# Minibinder mutations against an avian aspartate dehydrogenase domain-containing protein

Target: MAADEGTPQCRRVGILGYGRLGRFLAAQLLSRGPPLGVTLAFVWARSGGRLEGIPPELRLRDLRGLQHTGVDLVVEVAHPCVAQQHGEDILQHADFMLGSPTALADPETEQRLRGAALRGGHTLYVPRGALWGCEDIRRMDDDGTLAALKVTMTKAPQSFRLQGWLRERLEAALTSGGRAVLYEGPLRPLCPMAPHNVNAMAAAAVAAPGLGFDGVQACLVADPDVPDCHVVEVELRGVGDDGRCVRVTSRRSNPAPHGAVTGDATRGAFWSCLLACRGHGGCVQLC

Starting binder: MSEALRAAFEWLRRAVGRERADAFIRRYMENPNPFHYSPEELRLYRLLFRRVDIEYAERARAAR

This is the structural model for those sequences.
């Protein structure tokens, strides 16, 4: 097609959510995007709030209109409920980067989004976030050698945004002033109570589908002695006798402002993930 | 306890025999942390959760 040779093909990206991360990604798309082959198609916010800094023609008021925007990739950076409510329709029309992967802890949502990706020929992308070793975890799961996986996340008490009975346990930990284990057990029940704090754990469940949200073990720790970082620890055991099996442990300390829900590196990591969301189809991918 | 997990327990009873499956299920219900399970318990743990995934998929298809 001779007429297209002078016009670079750009991937059009829609952003769902206009908080700290959404603003960052939208600004990156407007400034640094075009030379990298990506452009901002729209921004939508669940509240319908002001989208200051976004050109008016790119403000999407009703997400049902996304099919008319020419979008190629929709990036969710708002809340798990957005994927639960809209993800199936999104995957009918575009690739979908799910920034709130705890949405997949609902089995009906996971199955609906997986099915929609297949039917639409689009990819559900799940950012690996702060999860170290996700490719190795995936490989062990694929070849049947992963037997156990546990992810522990430790943050200062002020860095948690918890719901349900976990909020009460957090409040008790603040009163006591010491290190407290807020939750230990299977990942699935934790996700609705900590929808924003355990994305690396959700990524682990995606990396290891043979264990899934029920088989991955989760531990959530409030520790006032780690005010300037978020700590993610991964522990795995391969198949075989105790003492004669593969064991891996990793500990990643991620700088974060005191009280921050996400670490300092999160914005850059999401930008990199966004740029990597290409070349797949009809599946779920870690990115 | 979810319906998928209940169904996966019943599947396990048929797959490895009631006595062995029930011994594992008691272990799991007492402490679901598998890191100190025996090799046999880990094998059943892995079988269980692969089956749980199948049960979720089957239920999603039946609901459509």
């Amino acid at each position: 097609m001779a007429a297209d040779e002078g016009t670079p093909q750009c991937r059009r990206v829609g952003i769902l959510g206009y908080g700290r991360l959404g603003r960052f990604l939208a600004a990156q798309l407007l400034s640094r995007g075009p030379p990298l082959g990506v452009t901002l198609a729209f921004v939508w916010a669940r509240s319908g709030g002001r989208l200051e800094g976004i050109p008016p023609e790119l403000r999407l008021r009703d997400l049902r209109g996304l099919q008319h925007t020419g979008v190629d990739l929709v990036v969710e950076v708002a809340h798990p409920c957005v994927a639960q409510q809209h993800g199936e329709d999104i995957l009918q029309h575009a690739d979908f980067m799910l920034g709130s992967p705890t949405a997949l802890a609902d089995p009906e949502t996971e199955q609906r989004l997986r099915g929609a990706a297949l039917r639409g020929g689009h990819t559900l992308y799940v950012p690996r976030g702060a999860l170290w070793g996700c490719e190795d975890i995936r490989r062990m799961d694929d070849d049947g050698t992963l037997a156990a996986l546990k992810v522990t996340m430790t943050k200062a008490p002020q860095s948690f945004r918890l719901q349900g009975w976990l909020r009460e346990r957090l409040e008790a930990a603040l009163t006591s002033g010491g290190r407290a284990v807020l939750y230990e057990g299977p990942l699935r029940p934790l996700c609705p109570m900590a929808p924003h704090n355990v994305n690396a754990m959700a990524a682990a469940a995606v990396a290891a589908p043979g264990l899934g949200f029920d088989g991955v073990q989760a531990c959530l720790v409030a520790d006032p002695d780690v005010p300037d970082c978020h700590v993610v620890e991964v522990e795995l055991r391969g198949v075989g006798d105790d003492g004669r099996c593969v064991r891996v442990t990793s500990r990643r300390s991620n700088p974060a402002p005191h009280g921050a829900v996400t670490g300092d590196a999160t914005r850059g990591a999401f930008w990199s993930c966004l740029l990597a969301c290409r070349g797949h189809g009809g599946c779920v991918q870690l990115c | 306890m979810s319906e998928a997990l209940r169904a996966a327990f019943e599947w396990l009873r048929r797959a490895v025999g009631r006595e062995r499956a029930d011994a594992f299920i008691r272990r799991y219900m007492e402490n679901p942390n598998p890191f100190h399970y025996s090799p046999e318990e880990l094998r059943l743990y892995r079988l269980l959760f692969r089956r749980v995934d199948i049960e979720y998929a089957e239920r999603a298809r039946a609901a459509r």

All structures and binding effects were computed with a model rather than measured.

## Binder loop and neighboring helix

The first mutant was Y37E, in the loop before the binder's third helix, where Y37 made a backbone hydrogen bond to target R237. Per the model, binding fell sharply relative to the starting design. No reliable pose emerged. A backbone bond does not require tyrosine, so the cause may have been lost support for the loop or a new negative charge near target D242.

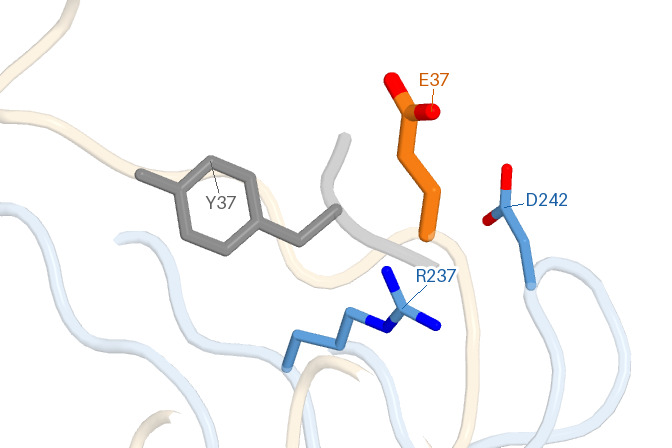
Y37E beside target R237 and D242, with the old side chain gray, the new one orange and target residues blue. Each close-up shows one of several predicted models, with close polar atoms joined by dashes; the text follows the consensus of the predictions, so the two can differ.

R51Q changed a third-helix residue with no consistent target contact. Swapped into the starting design, it boosted predicted binding, and this mutant became the current lead. Q51 made no lasting contact either, but binder P39 now met target C245, and binder L42 and R43 met target V239, while some contacts, including the Y37 backbone bond, disappeared. The benefit was probably indirect, perhaps from easing repulsion in an arginine-rich helix.

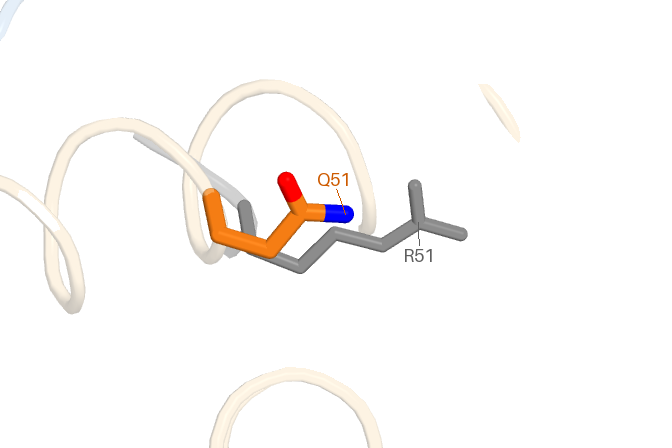
R51Q, with no target residue near enough to draw.

## Loop positions and aromatic side chains

N33K replaced a loop asparagine that had no regular target partner. Bearing this substitution, the binder was predicted to bind far less strongly than the current lead. It could not be placed with confidence. The contacts did not explain this, though asparagine often stabilizes turns and may have shaped this one.

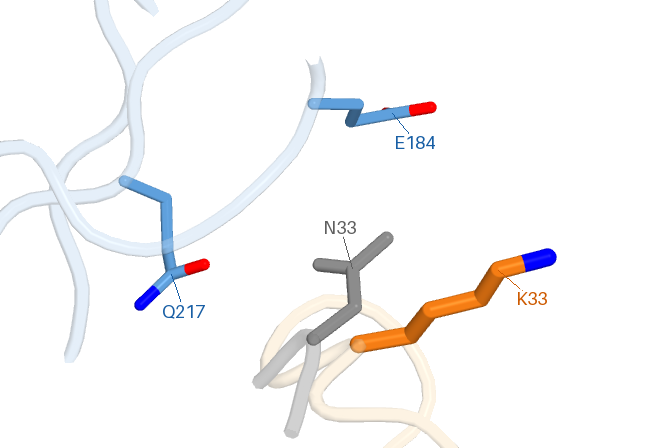
N33K near target E184 and Q217.

F35W enlarged a loop residue that lay against target A148, L149, K150, E235, L236 and R237, with a backbone hydrogen bond to R237. The predicted consequence was greatly weakened binding. No dependable pose remained, suggesting that this strand surface accommodated a phenyl ring but not the bulkier indole.

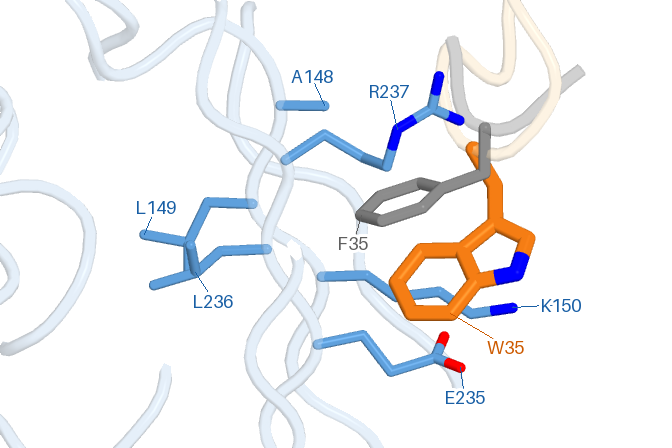
F35W with target A148, L149, K150, E235, L236 and R237.

F49W altered a third-helix ring resting on target L211, D214 and G215. Modelled binding dropped steeply from that of the current lead. The binder's placement became uncertain. Glycine lets a ring sit close to the target backbone, which may have left little room for tryptophan.

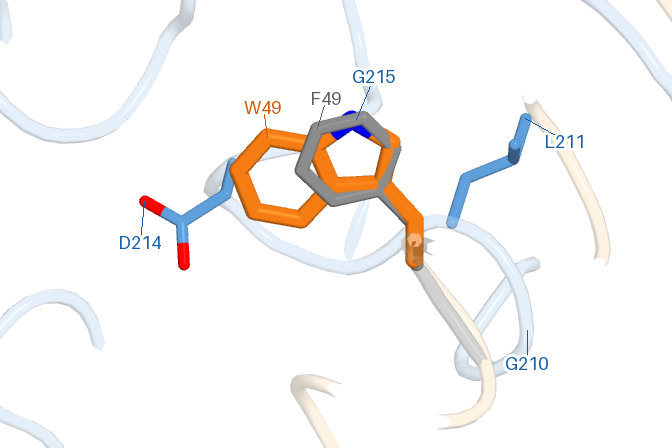
F49W with target G210, L211, D214 and G215.

N33S and F35D together changed the noncontacting asparagine and the phenylalanine on the target's strands. Introduced into the current lead, they severely impaired predicted binding. No convincing pose was found. Replacing a well-packed ring with a carboxylate near target E235 was a plausible cause, but neither mutation was tested alone.

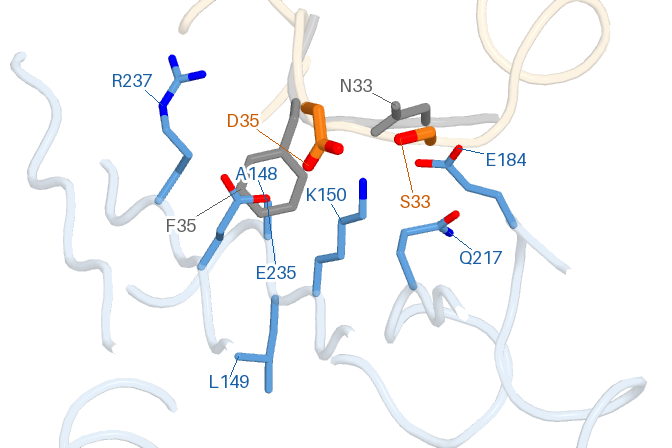
N33S and F35D near target A148, K150, E184, Q217, E235 and R237.

P34V replaced a loop proline that touched target A148 and Q217. With valine there, the binder was expected to bind much less strongly. V34 kept only the A148 contact, and binder R43 lost its hydrogen bond to the backbone of target D241, although the Y37 backbone bond returned. Proline's rigidity may have held the loop in its binding shape.

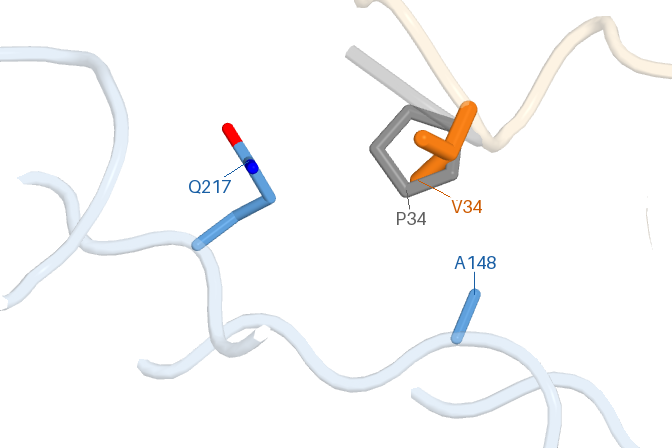
P34V beside target A148 and Q217.

## Along the third helix

The next mutant combined R43K and A57Q. Binder R43 had contacted target V239 and hydrogen-bonded to the backbone of G240 and D241, while binder A57 grazed target Q111. The computed result was weakened binding. K43 kept V239 but lost the hydrogen bonds, Q57 found no stable partner, and binder R46 lost its salt bridge to target D141. Lysine may have been unable to bridge backbone carbonyls as arginine can, though A57Q could also have contributed.

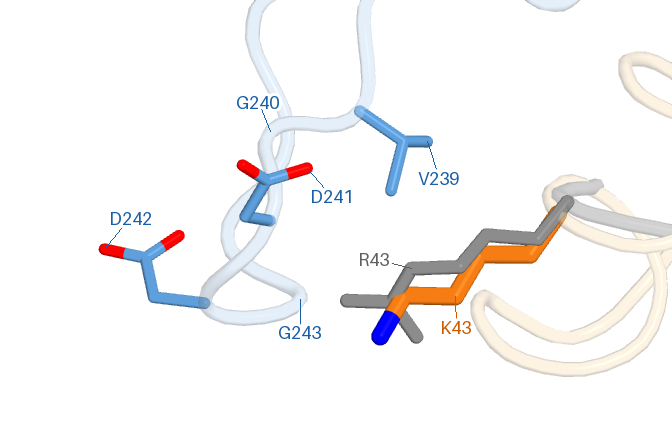
R43K beside target V239, G240 and D241.

F35D returned, paired with L42V. Binder F35 had covered the target's strands, and binder L42 had nestled against target A147, R237 and V239. In the model, binding declined drastically. The complex had no trustworthy pose. Both mutations removed hydrophobic bulk, and valine is also less suited to helices, but their effects could not be separated.

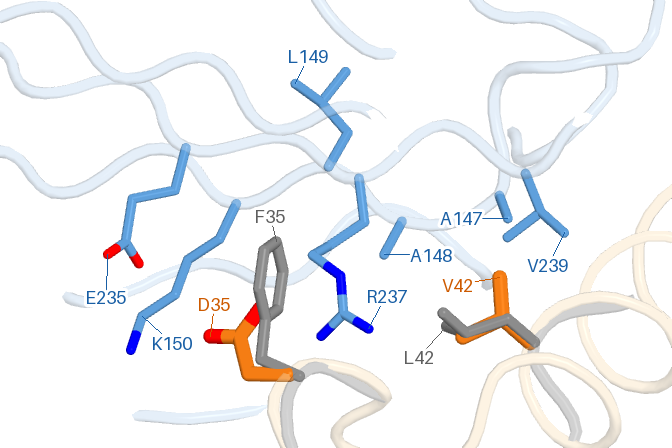
F35D and L42V with target A147, A148, K150, E235, R237 and V239.

P39R and R64E changed the start of the helix, where binder P39 touched target C245, and the binder's last residue, which sat near the similarly charged target R119. Placed in the current lead, the pair greatly reduced predicted binding. R39 formed a salt bridge with target D241, and E64 only brushed R119, but binder L42 and R43 lost contact with target V239. The new ion pair apparently did not offset the disturbed packing, although either mutation could have been responsible.

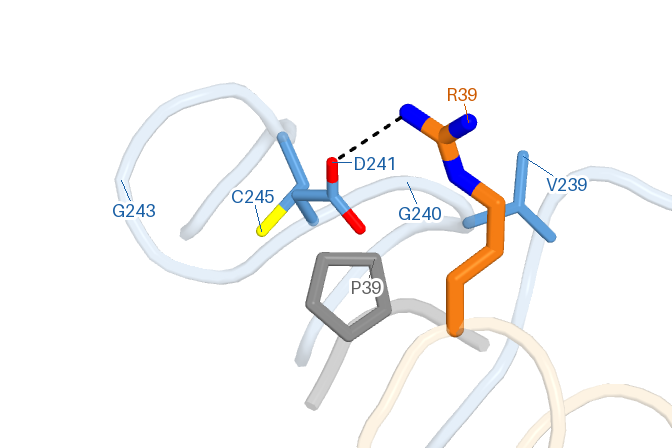
P39R near target V239, D241 and C245.

Y56R replaced a tyrosine that leaned on target P107 and R188 and hydrogen-bonded to D214. Carrying this mutation, the binder was predicted to bind more strongly, and it became the current lead. R56 retained those neighbors and formed a salt bridge with D214, while binder A60 gained contact with target P107. Pairing with the aspartate probably outweighed repulsion from target R188.

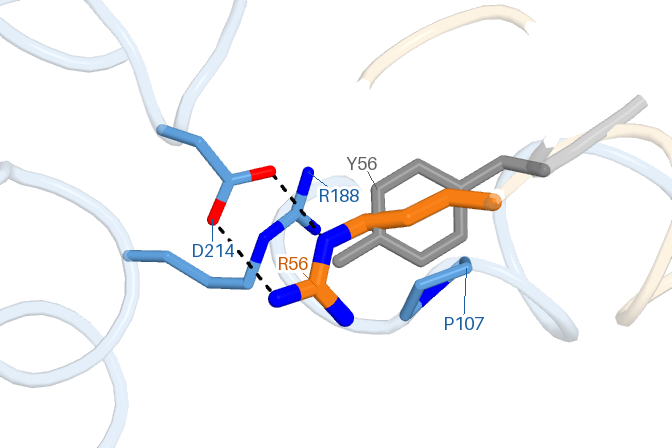
Y56R with target P107, R188 and D214.

## Around the target's 209–215 loop

Y45M removed a binder ring that lay on target L211 and G215 and hydrogen-bonded to the G215 backbone and to Q217. The modelled effect was a large loss of binding. No pose was well supported. Methionine could supply hydrophobic contact but lacked the flat ring and hydroxyl that likely anchored this position.

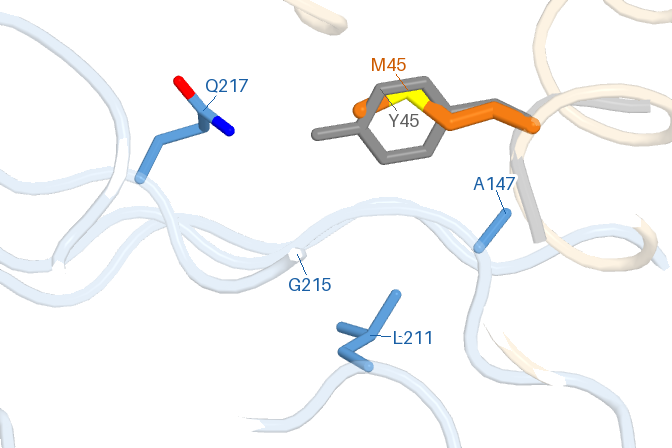
Y45M with target A147, L211, G215 and Q217.

F49Y and R61Q came together. Binder F49 had rested on target L211, D214 and G215, and binder R61 had touched and hydrogen-bonded to target Q111. According to the model, binding fell well below that of the current lead. Y49 kept the same neighbors, Q61 scarcely reached Q111, and binder R46 lost its hydrogen bond to the backbone of target G144. A poorly accommodated hydroxyl, the shorter side chain at 61, or both may have been at fault.

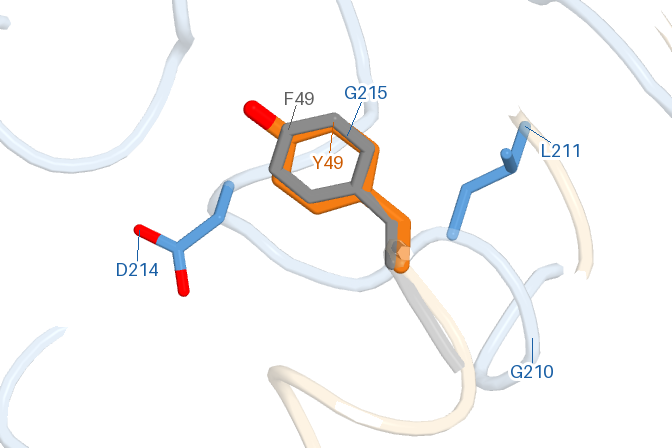
F49Y with target G210, L211, D214 and G215.

H36D and D53N changed a binder loop histidine with no persistent target contact and a helix aspartate near the likewise negative target E110. Added to the current lead, they improved predicted binding, and both were kept. D36 remained without a partner, while N53 hydrogen-bonded to the backbone of target P209 and L211, and binder F49 lost its L211 contact. A neutral amide plausibly relieved repulsion and supplied a hydrogen-bond donor, but D53N was not isolated from H36D.

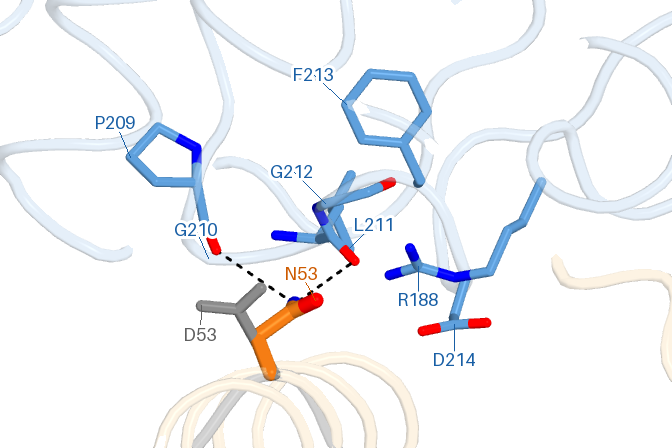
D53N with target P209, G210, L211 and D214.

## What the target wants from a binder

The best design carried H36D, R51Q, D53N and Y56R, and was predicted to bind far better than the start, with a confidently modelled interface.

Final binder: MSEALRAAFEWLRRAVGRERADAFIRRYMENPNPFDYSPEELRLYRLLFRQVNIERAERARAAR

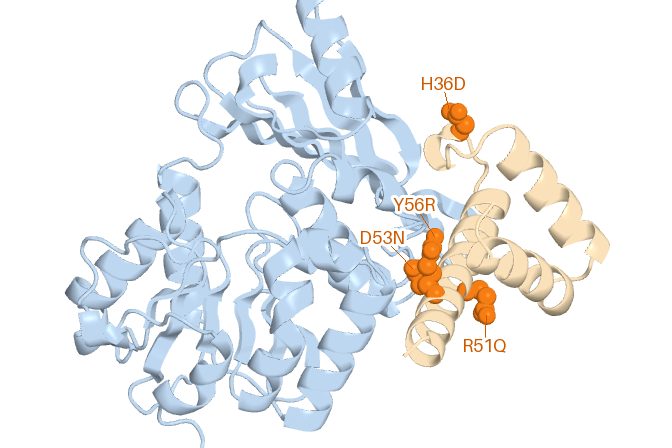
The final complex, with the target pale blue, the binder pale orange and side chains that differ from the start as orange spheres.

The predictions favored a binder loop with proline at 34 and phenylalanine at 35 against the target's strands around A148, supported by N33 and Y37. On the third helix, they favored tyrosine at 45 and phenylalanine at 49 over target G215, and arginine at 56 opposite target D214.

Evidence from paired mutations was less direct. It supported P39, L42 and R43 near target V239 and C245, a neutral amide at 53 facing the target backbone, and R61 reaching target Q111. Binder R46, never mutated, tied into target D141 and the nearby backbone.

The predictions argued against enlarging the rings at 35 and 49, removing those at 37 and 45, or giving up proline at 34. A new salt bridge was favorable where the surrounding packing survived, and even positions without target contacts, such as 33 and 51, mattered.